# Substitutions in a nanobody against an anti-sigma factor antagonist

The target is an anti-sigma factor antagonist from an unclassified bacterium.

Target sequence: MEFKLEERSQGDVVVLDVRGNLDVQSAPTLKVRLDSLVNFGHQKIVLNLSDVGFIDSTGVGSLIYAQKIINPIKGGLRIIGITPRNLNVFSVMNLTDVFSIMKTEEAAVGSFHRDDSTVH

Starting nanobody, numbered sequentially along the chain: QVQLVESGGGLVQPGGSLRLSCAASGITGPLVGTGWYRQAPGKQRELVARSVLDIYTKYADSVKGRFTISRDNDKSTVYLQMNSLKPEDTAVYYCNIVTMAFGTSIVEESWGQGTQVTVSS

Backbone model:
Amino acid sequence: MEFKLEERSQGDVVVLDVRGNLDVQSAPTLKVRLDSLVNFGHQKIVLNLSDVGFIDSTGVGSLIYAQKIINPIKGGLRIIGITPRNLNVFSVMNLTDVFSIMKTEEAAVGSFHRDDSTVH
Amino acid sequence: QVQLVESGGGLVQPGGSLRLSCAASGITGPLVGTGWYRQAPGKQRELVARSVLDIYTKYADSVKGRFTISRDNDKSTVYLQMNSLKPEDTAVYYCNIVTMAFGTSIVEESWGQGTQVTVSS
Repeated sequence: MEFKLEERSQGDVVVLDVRGNLDVQSAPTLKVRLDSLVNFGHQKIVLNLSDVGFIDSTGVGSLIYAQKIINPIKGGLRIIGITPRNLNVFSVMNLTDVFSIMKTEEAAVGSFHRDDSTVH
Repeated sequence: QVQLVESGGGLVQPGGSLRLSCAASGITGPLVGTGWYRQAPGKQRELVARSVLDIYTKYADSVKGRFTISRDNDKSTVYLQMNSLKPEDTAVYYCNIVTMAFGTSIVEESWGQGTQVTVSS
């Protein structure tokens, strides 16, 4: 499965659609893209994992990296689309306490605007 | 088979210190998670400290500033340094590790048998 990243915009929120596996071969590509987004001033990022195959230990590391580089005060990282294959990784490692995991893209995007108003 | 052996528990006075150790053997994949949990009588097991890939660490609010999780990379040993102990820290403490193989989302969670910590005058 070829690793691929596609960007979409929802106002000031970037939705990054991830396809393929998160592992030693793909983690650098994800990290470079996230660095670019942050360097261009994007502060509100949603990672869509619905087309991700597996996430191994290196893949987990790349997600923790993403969490660290995106300033939670100015925005933050949201994760959606965790597949049944990958659900156990997140639950057993208690990653639900590390990441802001949302059920839908709409919930993830809306979570950045909860203090003022909901944008629809 | 992964086996975890905890040690270092015991009876200690309030304000005292203990260091719990968890020796792991039989690990067959990358170690991605380490943690300590505790269970007091009549209560649910709760997270005390967790480390993910040695780059993310979380502590329960009740132990922040007093407890420190660490590990010895060479010896597959996980530690919990407990300072300024209080009676409410009395519990059975359990070591937890999580391993996963490369190229898969398969994880294996392993638990120790527990070690008693009693904080009493």

All structures and binding effects here are computed predictions, not laboratory measurements.

## Trial 1: F102P

The binder's Phe102, in CDR3, only grazes target Asp56 and Ser57. Introducing F102P increases predicted affinity, and the variant becomes the parent sequence. Pro102 merely brushes Asp56, so contacts do not explain the gain; proline may help by stiffening the loop.

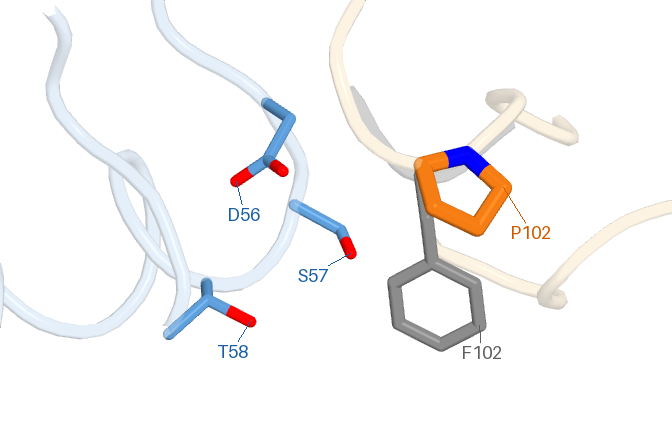
F102P near target Asp56, Ser57 and Thr58, with the old side chain gray, the new one orange and target residues blue. Here and below, any dashes link polar atoms that lie close in one sampled model; a bond that most other predictions lack is treated as absent in the text.

## Trial 2: S105I

Ser105, in the binder's CDR3, lies against target Phe54 and Arg85 and hydrogen-bonds to the target's Asn86 and Ile55 backbone. On this prediction, S105I would make binding much weaker. The variant cannot be placed reliably, but isoleucine lacks the hydroxyl that probably anchors this stretch.

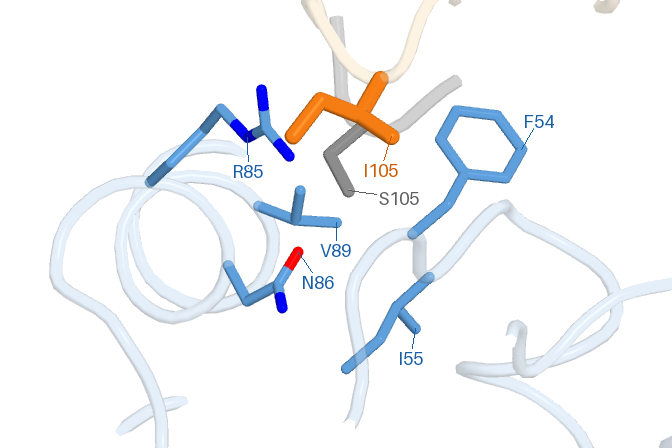
S105I with target Phe54, Ile55, Arg85 and Asn86.

## Trial 3: M100F

The binder's Met100, also in CDR3, rests on target Asp56, Ser57 and Val89. The complex bearing M100F is likely much looser than with the parent sequence. Phe100 additionally reaches target Ile55 and Val60, but binder Gly103 loses its backbone hydrogen bond to Asp56, and binder Ser105 its packing against Arg85. The rigid ring seems to displace the neighboring loop.

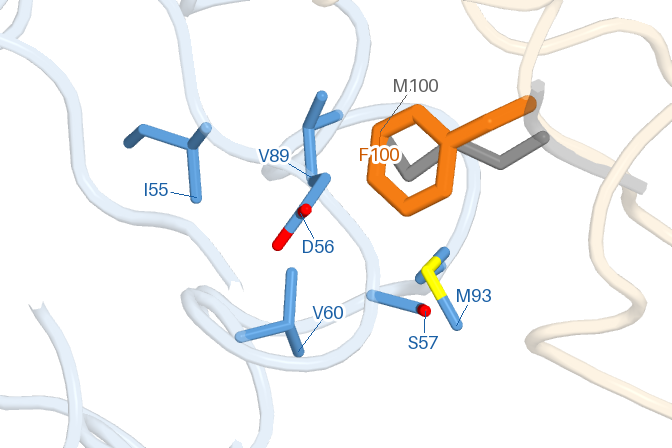
M100F among target Ile55, Asp56, Ser57, Val60 and Val89.

## Trial 4: S105E

This substitution puts an acid in place of binder Ser105, which hydrogen-bonds to the target's Ile55 backbone and Asn86. Predicted affinity shows a steep decline from the parent sequence. Glu105 forms a salt bridge with target Arg85, and binder Arg50 gains contact with target Asn94, but both serine hydrogen bonds disappear. The charge pair apparently cannot replace them.

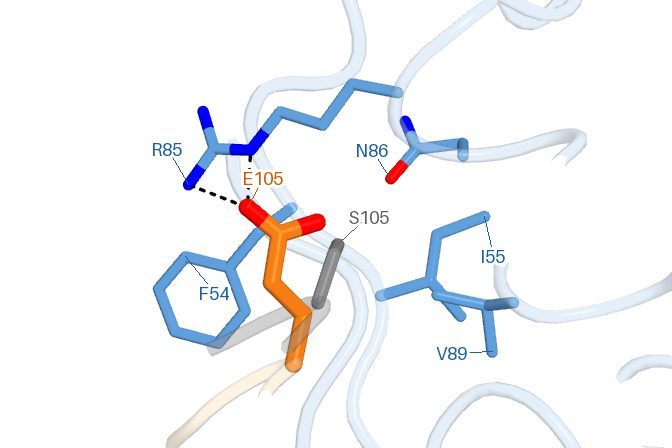
S105E beside target Phe54, Ile55, Arg85 and Asn86.

## Trial 5: S105A

Alanine removes just the hydroxyl from binder Ser105, which sits between the target's Ile55 backbone and Asn86. The S105A variant is predicted to bind worse. Ala105 makes only glancing contacts and neither hydrogen bond, although binder Arg50 again gains contact with target Asn94. The hydroxyl itself seems to matter, and the milder loss suggests that larger replacements also fit poorly.

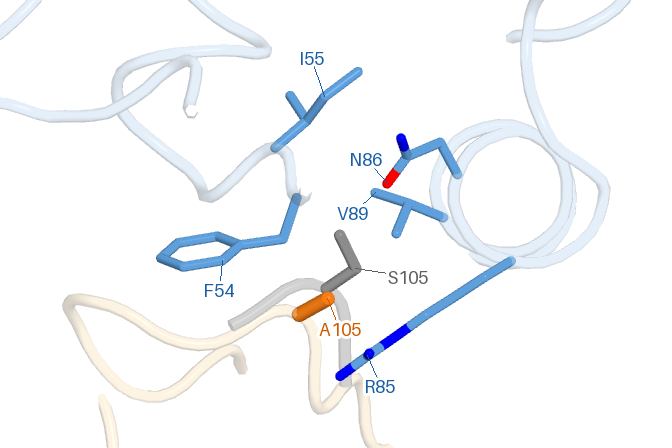
S105A with target Phe54, Ile55, Arg85, Asn86 and Val89.

## Trial 6: L53A

The binder's Leu53, in CDR2, packs against target Val60. Introducing L53A sharply decreases modelled affinity. Ala53 only skims target Gly61, and the hydrogen bond from binder framework Tyr37 to target Asn94 is lost. Leucine's reach probably both covers a hydrophobic patch and helps seat the nanobody.

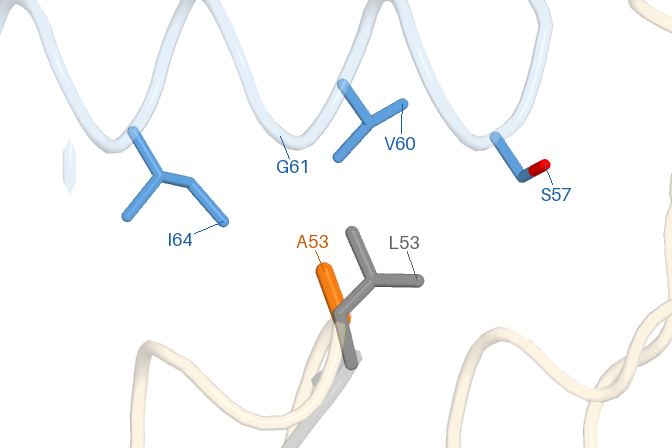
L53A facing target Ser57, Val60, Gly61 and Ile64.

## Trial 7: L53A/T104R

Binder Leu53 contacts target Val60, while Thr104, in CDR3, lightly touches target Phe54, Ile55 and Asp56. On this prediction, L53A/T104R would make binding far weaker. No dependable binding arrangement emerges. L53A alone is already costly, so we can say only that Arg104 does not rescue it.

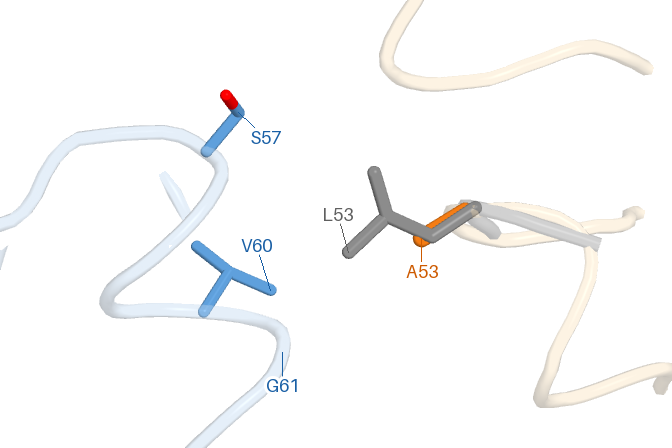
L53A near target Ser57, Val60 and Gly61, with the variant laid onto the earlier design's pose.

## Trial 8: V52L

The binder's Val52, in CDR2, nestles against target Ile64, Met93 and Leu95. The complex with V52L is likely looser than with the parent sequence. Leu52 keeps only Ile64. Elsewhere, binder Arg50 gains a salt bridge to target Asp97, while binder Ser105 loses its packing on target Arg85. This hydrophobic site appears to prefer valine's compact shape.

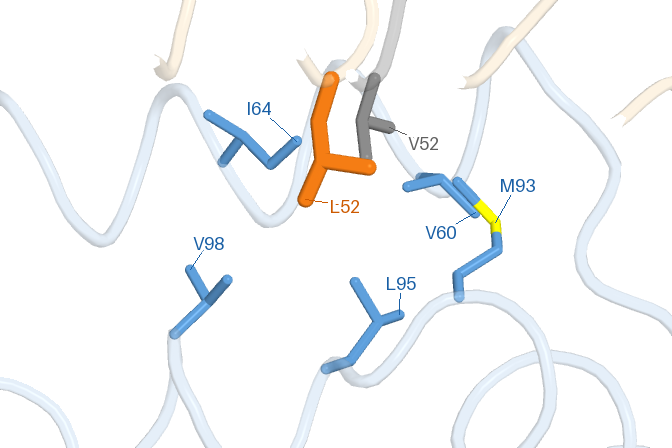
V52L among target Val60, Ile64, Met93, Leu95 and Val98.

## Trial 9: L53H

Here a polar ring replaces binder Leu53, the partner of target Val60. The prediction for L53H is a drop in affinity from the parent sequence. His53 contacts target Ser57, Val60 and Gly61 and hydrogen-bonds to the Ser57 and Gly61 backbones. However, binder Tyr37 loses its bond to target Asn94, and binder Ser105 its packing on target Arg85. Histidine plausibly fills the space better than alanine without reproducing leucine's fit.

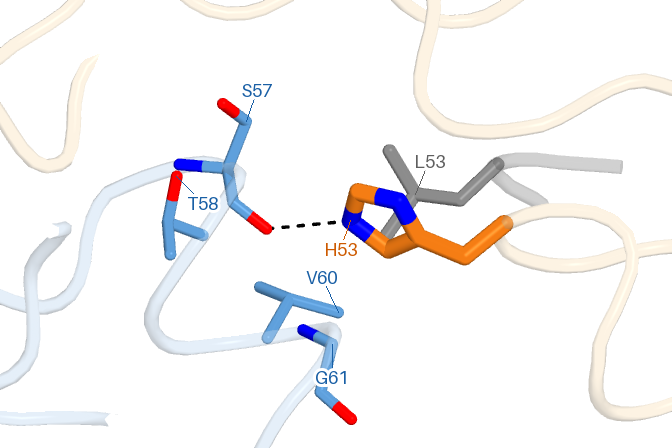
L53H beside target Ser57, Thr58, Val60 and Gly61.

## Trial 10: R50L/G103D

The binder's Arg50, in CDR2, packs on target Met93 and hydrogen-bonds to the target's Asn94 and Val92 backbone. Binder Gly103 makes a backbone hydrogen bond to target Asp56. The R50L/G103D variant is expected to bind worse. Leu50 only rests against Asn94, while Asp103 touches target Phe54 and sits close to the acidic Asp23 and Asp56. Lost hydrogen bonds and charge repulsion could both contribute; this trial cannot separate them.

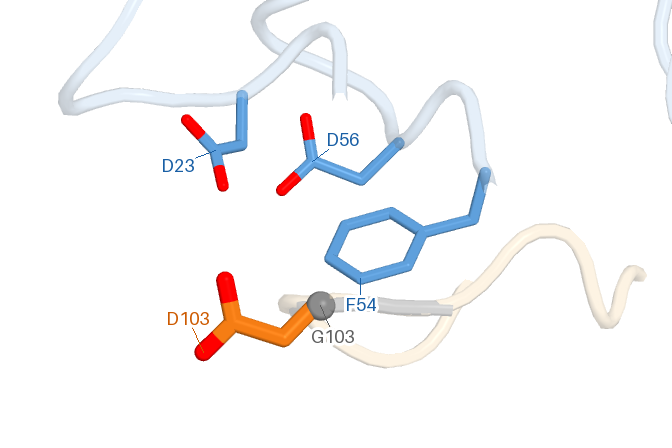
G103D near target Asp23, Phe54 and Asp56.

## Trial 11: G103R

Binder Gly103 holds target Asp56 through its backbone alone. Introducing G103R increases predicted affinity, and the substitution joins F102P in the parent sequence. Arg103 keeps that bond, packs on target Phe54 and forms a salt bridge with target Asp23. Binder Lys58 also gains a hydrogen bond to the target's Asn94 backbone. A positive charge probably complements this acidic patch.

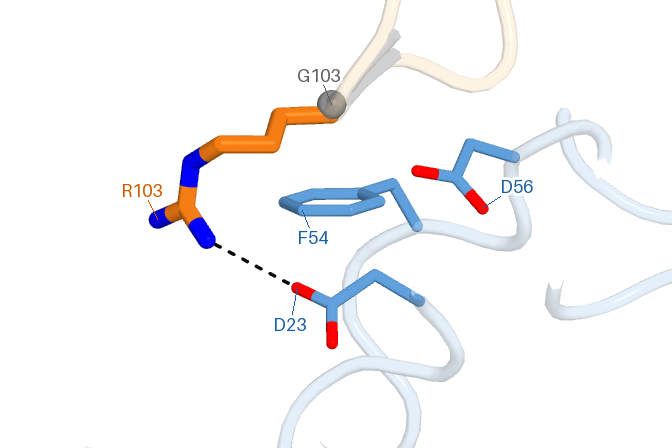
G103R with target Asp23, Phe54 and Asp56.

## Trial 12: M100H

Binder Met100 still lies against target Asp56, Ser57 and Val89. On this prediction, M100H would make binding weaker. His100 retains those contacts and adds hydrogen bonds to the target's Ile55 and Ser57 backbones, while binder Lys58 loses its bond to target Asn94. As with phenylalanine, a ring seems to fit less well than flexible methionine.

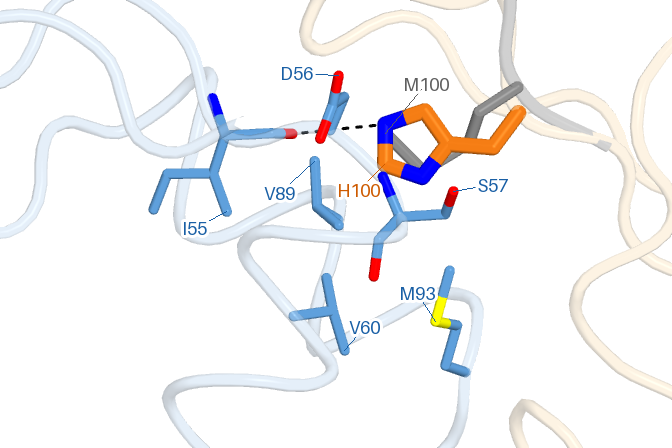
M100H among target Ile55, Asp56, Ser57 and Val89.

## Trial 13: V32T/I106D

The binder's Val32, in CDR1, packs against target Ser57 and Met93, whereas Ile106, in CDR3, has no consistent target contact. The complex bearing V32T/I106D is likely tighter than with the parent sequence, and both substitutions are carried forward. Thr32 preserves valine's packing and adds a hydrogen bond to Ser57. Asp106 forms a salt bridge with target Arg85 and, unlike S105E, leaves binder Ser105 available for hydrogen bonding. Either substitution or both could account for the gain.

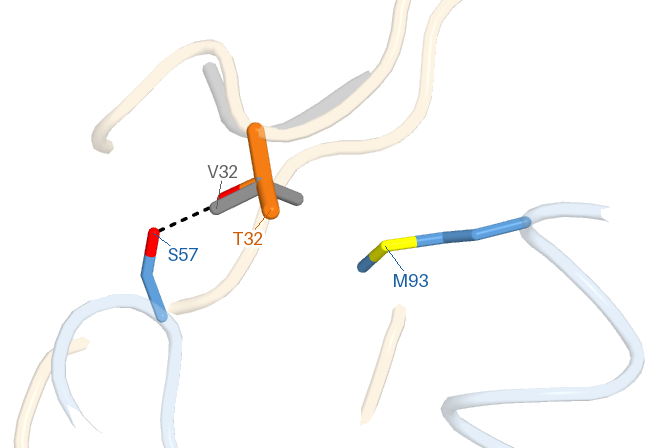
V32T beside target Ser57 and Met93.

## Trial 14: R50W/S105I

Binder Arg50 now hydrogen-bonds to the target's Asn94 and its Val92 and Met93 backbones, and binder Ser105 to the target's Ile55 backbone and Asn86. Modelled affinity for R50W/S105I falls far below that of the parent sequence. Trp50 packs on Met93 and Asn94 but keeps only the Met93 hydrogen bond. Ile105 touches target Phe54 and Arg85 without either serine bond. Binder Leu47, Val52 and Val98 also lose packing contacts. S105I could explain the loss alone, leaving tryptophan's share uncertain.

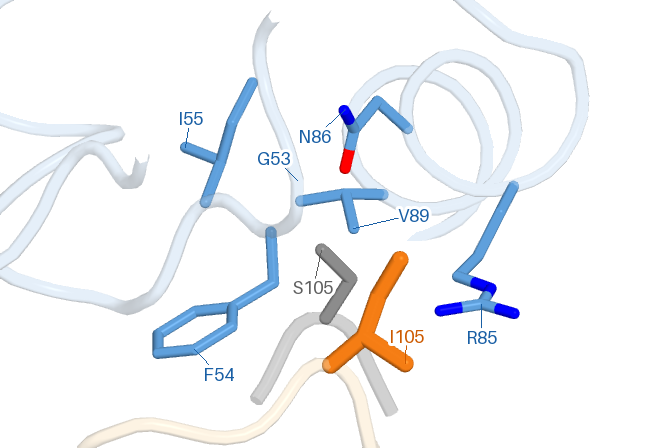
S105I with target Phe54, Ile55, Arg85 and Asn86.

## Trial 15: M100D

Binder Met100 at this point contacts target Asp56, Ser57, Val89 and Met93. The M100D variant is predicted to bind much worse. Asp100 hydrogen-bonds to Ser57 but gives up Val89 and Met93 and brings negative charge close to Asp56. Binder Arg103 loses its hold on target Phe54 and Asp56, and binder Leu53 on target Val60. Repulsion and lost hydrophobic packing probably act together.

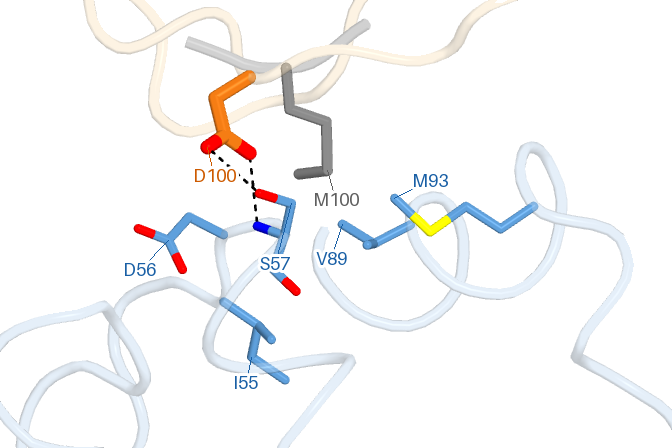
M100D among target Ile55, Asp56, Ser57, Val89 and Met93.

## The best design

The best design comes from trial 13 and carries V32T/F102P/G103R/I106D. It is predicted to bind far better than the starting nanobody, with a confidently modelled interface.

Final sequence: QVQLVESGGGLVQPGGSLRLSCAASGITGPLTGTGWYRQAPGKQRELVARSVLDIYTKYADSVKGRFTISRDNDKSTVYLQMNSLKPEDTAVYYCNIVTMAPRTSDVEESWGQGTQVTVSS

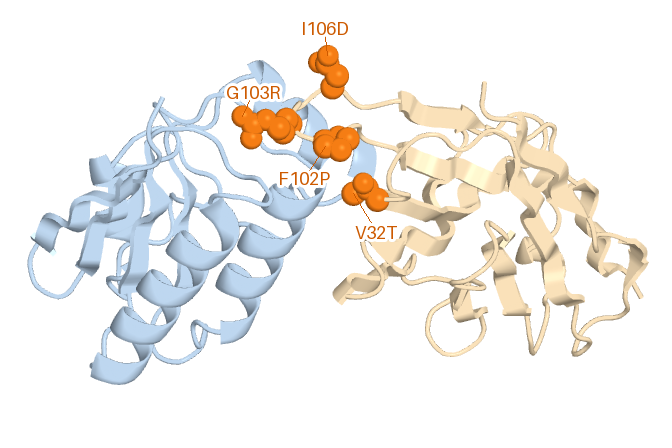
The final complex, with the target pale blue, the binder pale orange and side chains that differ from the start as orange spheres.

## What this target wants from a binder

The predictions favor well-fitted nonpolar side chains at the center: binder Val52 against target Ile64, Met93 and Leu95, binder Leu53 on target Val60, and flexible binder Met100 reaching target Val89 and Met93. Binder Ile55, Tyr56, Val98 and Val107 extend this packing, though none was varied.

Around that core, they favor a small hydroxyl at binder position 105 for the target's Ile55 backbone and Asn86, arginine at 103 for target Asp23, and proline at 102. Binder Thr32 beside target Ser57 and binder Asp106 beside target Arg85 are supported as a pair. Binder Arg50, with its hydrogen bonds to target residues 92 to 94, looks worth keeping, although it was never changed alone.

The predictions argue against replacing binder Ser105, putting rings at 100, shortening Leu53 or making it polar, enlarging Val52, and placing acids near target Asp56. An added hydrogen bond or salt bridge appears to pay only when the existing fit survives.